Interface replacements in a nanobody designed against the NrdR ATP-cone domain

The target was the ATP-cone domain of the transcriptional repressor NrdR from Dechloromonas aromatica.

Target sequence: PQVVKKNGLRTEFSRAKLRASLELALRKRPVSIESVDAAVADIEERLLSAGEREVTTQQLGELVMRELKKLDKVAYIRFASVYRNFEDVDA

Starting nanobody: QLQLVESGGGLVQAGGSMRLSCAASGFTNLDSMGWHRQAPGKQRELVAKIFSIFEIYDDSVKGRFTISRDNTKNTVYLQMNSLKVEDTAVYYCAAGEYVGGKERRYWGQGTQVTVSS

Numbering is sequential along each chain, with no antibody scheme. The target site was mostly helical, with hydrophobic residues such as Leu60, Phe79, Val82 and Phe86 bordered by charged ones such as Lys5, Arg78 and Glu87. The binder's CDR2 loop covered the hydrophobic surface, with further contacts from CDR1 and CDR3. Every structure and effect on binding described here came from computation rather than experiment. Each step made replacements in the working design, the best binder up to that point.

1. Ile56 to Lys improved predicted binding. Like isoleucine, lysine rested against target Phe86, but it also hydrogen-bonded to the backbone of target Glu87. A hydrocarbon stem ending in an amine plausibly suited a spot offering both a ring and a backbone carbonyl. Lys56 entered the working design.

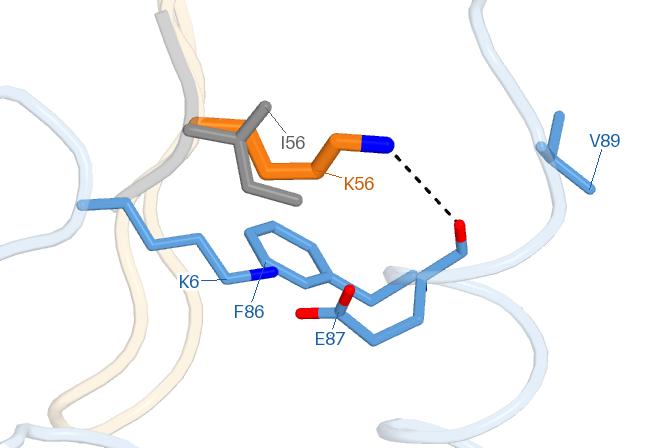
Ile56 to Lys, with the old side chain gray, the new one orange, and target Lys6, Phe86, Glu87 and Val89 blue. Dashes in these pictures mark polar contacts in a single prediction; some don't hold up in repeat predictions, and the text doesn't count them.

2. Asn29 to Asp left predicted binding essentially unchanged. In the working design this CDR1 asparagine only grazed target Arg27 and Arg78, whereas aspartate made backbone hydrogen bonds to both and a salt bridge to Arg78. The cost of stripping water from the charges may have offset these bonds. Asn29 stayed.

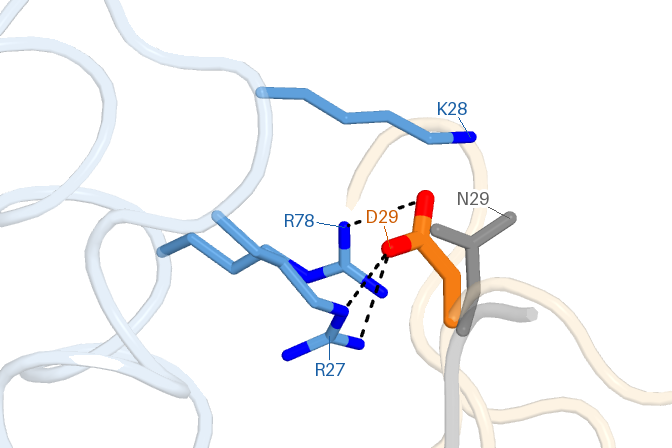
Asn29 to Asp, beside target Arg27, Lys28 and Arg78.

3. Leu30 to Ile, Ser52 to Leu and Glu55 to Ile together reduced predicted binding. Position 30 remained peripheral, while Leu52 added target Leu24 and Ala25 to serine's contact with Phe79. The binder shifted, and position 55 traded its salt bridge to target Lys5 for contacts along Glu87 through Asp90. Binder Asp31 also lost its bridge to target Arg78. The broken charge pairs may have outweighed the new packing, and nothing was kept.

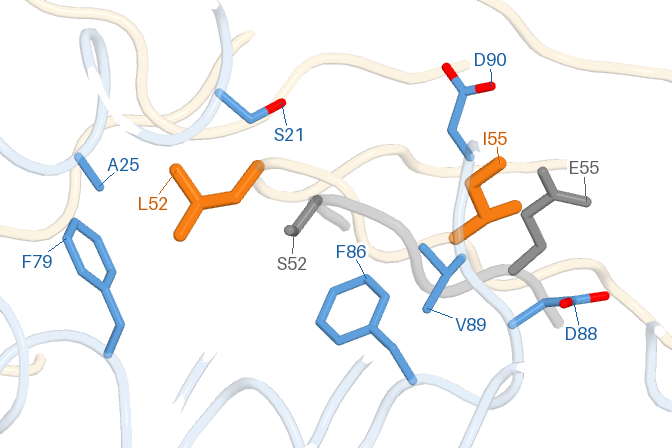
Glu55 to Ile and Ser52 to Leu, with target Ala25, Phe79, Asp88, Val89 and Asp90.

4. With Ile53 to Met and Glu103 to Leu, predicted affinity was about the same. Methionine kept isoleucine's contact with target Leu60 but not Gly61, and Leu103 in CDR3 settled against target Asn85, which glutamate had only brushed. Gains and losses apparently balanced, so the working design stood.

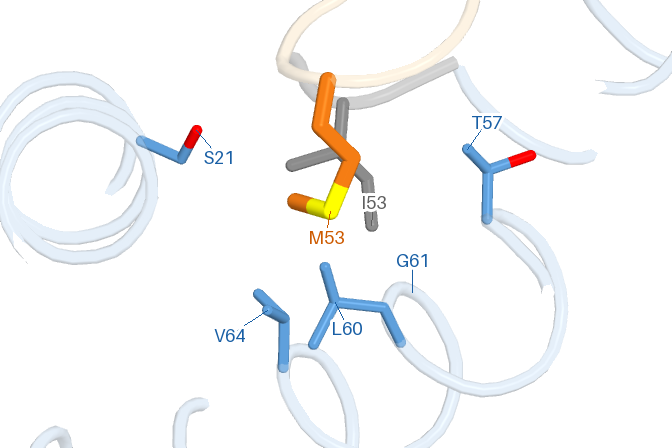
Ile53 to Met, near target Ser21, Leu60, Gly61 and Val64.

5. Ser32 to Ala with Ser52 to Leu gave a predicted loss. Position 32 had no consistent target contact in either form. Leu52 reached beyond target Phe79 to Ser21 and Leu24, while binder Ile53 exchanged target Gly61 for Lys17, Leu18 and Ser21. Binder Tyr98 and Arg105 lost hydrogen bonds, but the contacts did not clearly explain the result. Both replacements were dropped.

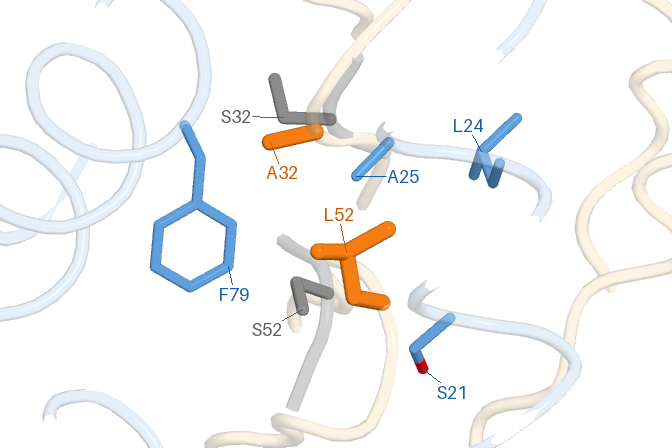
Ser52 to Leu and Ser32 to Ala, with target Ser21, Leu24, Ala25 and Phe79.

6. Glu55 to Ile alone sharply decreased predicted affinity. Glutamate had lain against target Lys5 and formed a salt bridge with it, which isoleucine cannot do. The variant could not be placed reliably on the target, so the missing charge pair was only an inferred cause. Glu55 was retained.

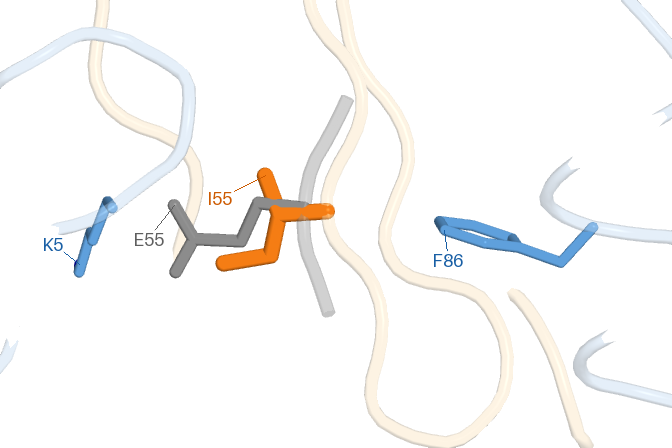
Glu55 to Ile, overlaid on the earlier design's pose, with target Lys5 and Phe86.

7. Asn29 to Asp, Ser52 to Leu and Ile53 to Met produced a predicted gain. Asp29 turned faint contacts with target Arg27 and Arg78 into salt bridges. Leu52 added target Ser21 and Leu24 to Phe79. Met53 kept target Leu60, left Gly61 and reached Leu18 and Ser21, hydrogen-bonding to the latter through its own backbone. Each replacement had appeared earlier without a gain, suggesting that they worked jointly, perhaps as neighbors 52 and 53 adjusted to each other. All three were carried forward.

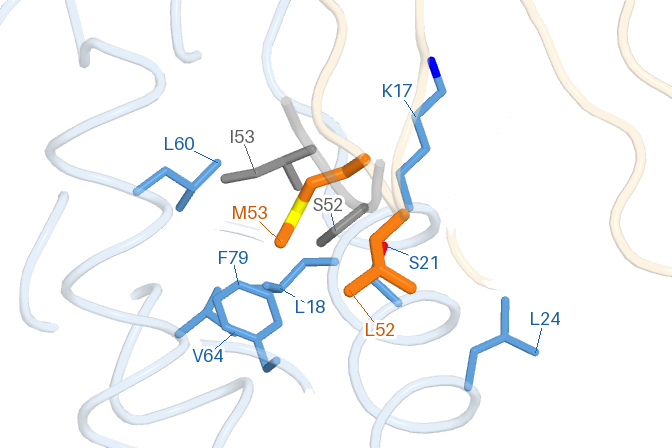
Ile53 to Met and Ser52 to Leu, among target Leu18, Ser21, Leu24, Leu60 and Phe79.

8. After Ile50 to Arg, Leu52 to Ile and Phe54 to Met, predicted affinity was much lower. Ile50 had hardly met the target, but Leu52 was well packed and Phe54 had nestled among target Leu60, Gly61, Phe79, Tyr83 and Phe86. No dependable complex emerged. The lost ring, altered branching or added charge could each have contributed, and the set was discarded.

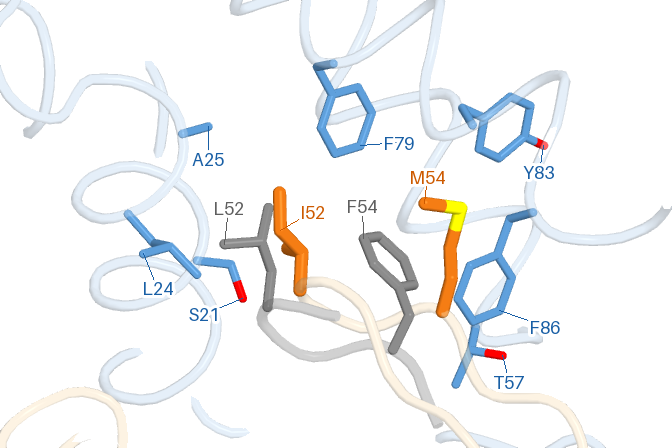
Phe54 to Met and Leu52 to Ile, with target Ser21, Leu24, Phe79, Tyr83 and Phe86.

9. Gly96 to Leu made no appreciable difference to predicted binding. Glycine had no lasting target contact, and leucine only skimmed target Val82. Nearby CDR3 residues gained contacts, but the new side chain probably buried too little surface to matter. It was not adopted.

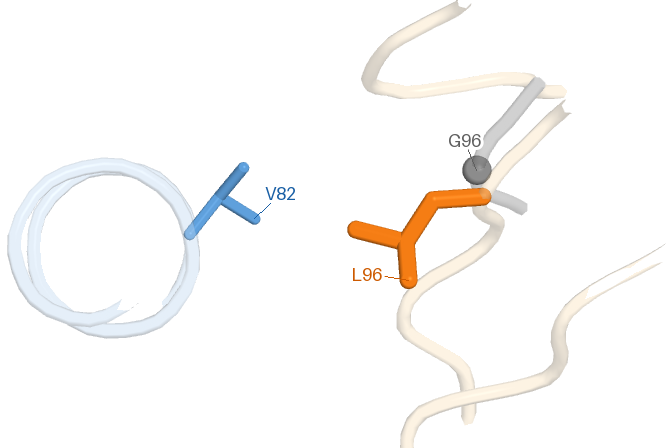
Gly96 to Leu, near target Val82.

10. Phe51 to Leu and Met53 to Tyr increased predicted affinity. Leu51 preserved phenylalanine's contacts with target Phe79, Val82, Tyr83 and Phe86. Tyr53 kept methionine's packing partners, added target Lys17, Thr57 and Val64, and hydrogen-bonded to the backbone of Leu18. Binder Asp29 meanwhile switched a salt bridge from target Arg78 to Lys28. The hydroxyl-tipped ring may have filled the space between helices better, although neither replacement was tested alone. Both joined the working design.

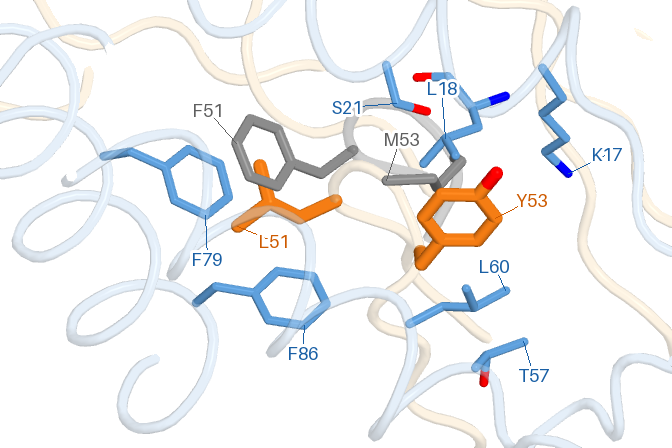
Met53 to Tyr and Phe51 to Leu, with target Lys17, Leu18, Thr57, Leu60, Phe79 and Phe86.

11. Leu52 to Lys caused a large predicted loss. Leucine had sat against target Ser21, Leu24 and Phe79, a mostly nonpolar patch where burying a charge would probably be costly. The variant had no convincing binding geometry, and Leu52 remained.

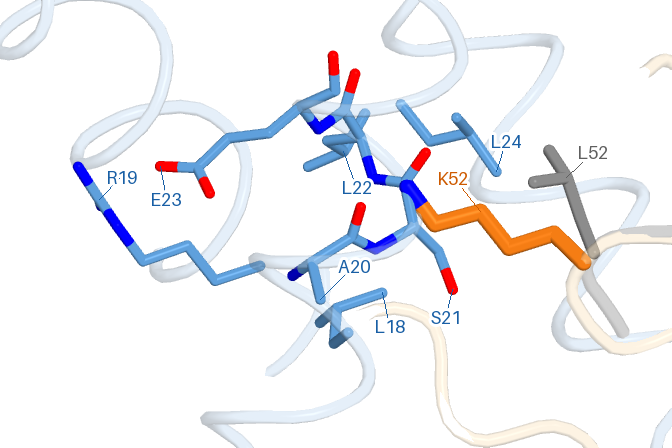
Leu52 to Lys, overlaid on the earlier design's pose, with target Leu18 through Leu24.

12. Lys49 to Ile greatly reduced predicted binding. Lysine had leaned on target Phe86 and hydrogen-bonded to the backbones of Phe86 and Val89. Isoleucine is shorter and lacks the amine, which may explain why the variant found no well-defined position. Lys49 was kept.

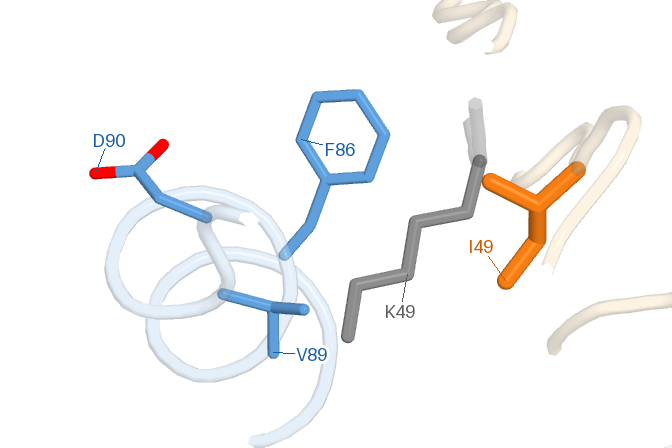
Lys49 to Ile, beside target Phe86, Val89 and Asp90.

13. With Asp29 to Met, Ile50 to Tyr and Tyr53 to Thr, predicted affinity decreased steeply. These removed the charge paired with target Arg27 and Lys28, added bulk near Phe86, and took away the ring spanning Leu18 and Leu60. The modelled complex was too uncertain to separate these effects, and none was carried forward.

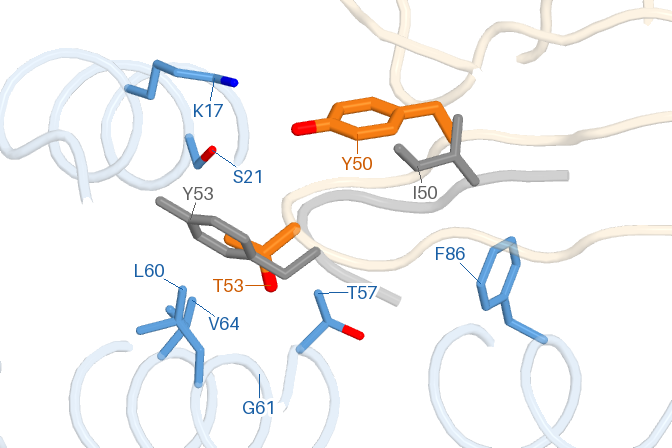
Tyr53 to Thr and Ile50 to Tyr, with target Lys17, Ser21, Leu60, Val64 and Phe86.

14. Thr28 to Trp left predicted affinity roughly level. Threonine's backbone hydrogen bond to target Arg27 gave way to a glancing contact, and binder Lys62 parted from target Asn7. This edge position seemed to offer a large ring little to pack against, so Thr28 stayed.

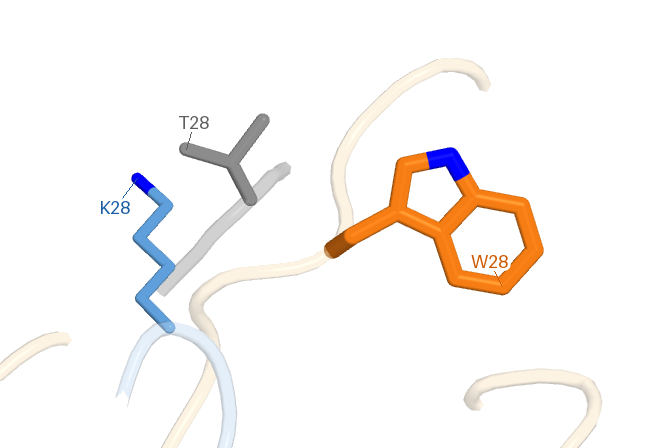
Thr28 to Trp, near target Lys28.

15. Leu51 to Ala and Lys56 to Ala brought a large predicted loss. Both original side chains had touched target Phe86, with Leu51 also covering Phe79, Val82 and Tyr83, and Lys56 bonding to the Glu87 backbone. Methyl groups presumably could not fill these roles, though no trustworthy structure was available to show it. Neither alanine was kept.

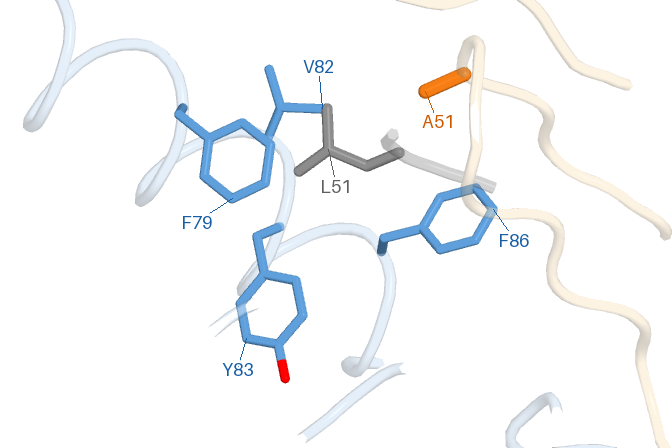
Leu51 to Ala, facing target Phe79, Val82, Tyr83 and Phe86.

16. Ile50 to Val, Leu51 to Val and Leu52 to Trp made predicted affinity far lower. Ile50 had been marginal, whereas both leucines had pressed on the hydrophobic surface around target Phe79. Val51 may have left a gap, or Trp52 may have crowded target Leu24, but the variant's placement was unresolved. The working design stood.

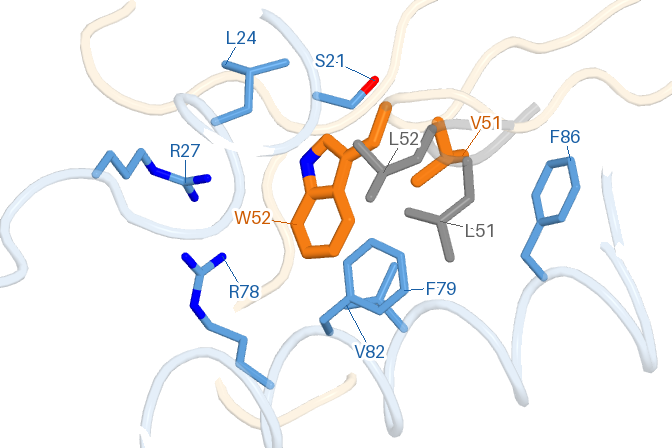
Leu52 to Trp and Leu51 to Val, with target Ser21, Leu24, Phe79, Val82 and Phe86.

17. Glu55 to Ile, now in the updated working design, strongly reduced predicted binding. Glutamate's packing and salt bridge with target Lys5 and its hydrogen bond to the Lys6 backbone disappeared, leaving only a light touch on Lys6. Binder Phe54 also lost contact with target Glu62 and Phe79. Together with step 6, this suggested that the acid helped hold CDR2 in place. Glu55 remained.

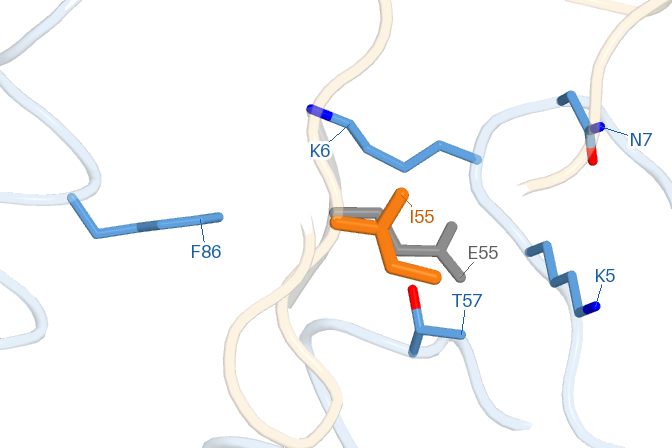
Glu55 to Ile, with target Lys5, Lys6 and Asn7.

The best design overall came from step 10, and its predicted affinity was far higher than that of the start, with a confidently modelled interface. Its net replacements were Asn29 to Asp, Phe51 to Leu, Ser52 to Leu, Ile53 to Tyr and Ile56 to Lys.

Final nanobody: QLQLVESGGGLVQAGGSMRLSCAASGFTDLDSMGWHRQAPGKQRELVAKILLYFEKYDDSVKGRFTISRDNTKNTVYLQMNSLKVEDTAVYYCAAGEYVGGKERRYWGQGTQVTVSS

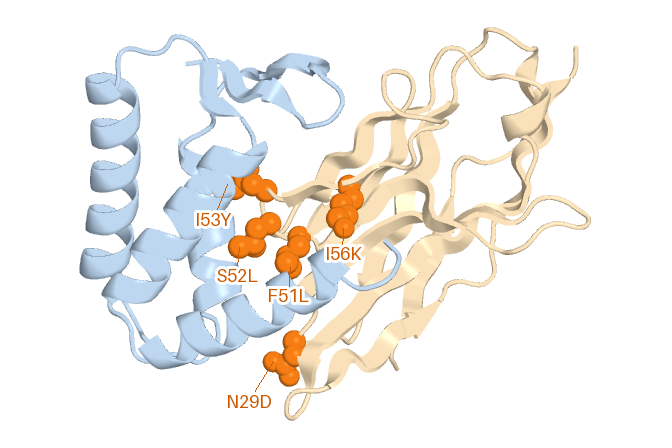
The final complex, with the target pale blue, the binder pale orange and side chains that differ from the start as orange spheres.

The predictions favor an interface carried by hydrophobic side chains at binder positions 51 to 54. Leu51 and Phe54 meet target Phe79, Tyr83 and Phe86, Leu52 covers target Leu24, and Tyr53 spans target Leu18 and Leu60. Leu52 was favored only once Asp29 and Met53 accompanied it, so such positions are worth varying together.

Around this core, the predictions favor charged side chains with specific partners: binder Glu55 for target Lys5, binder Lys49 and Lys56 for the target backbone around Phe86, and, less certainly, binder Asp29 for target Arg27 and Lys28. They disfavor isoleucine in place of the charge at binder position 49 or 55, lysine at 52, and combinations that cut 51 or 53 down to small residues or remove the ring at 54. Extra bulk at the peripheral positions 28 and 96 offered no predicted benefit.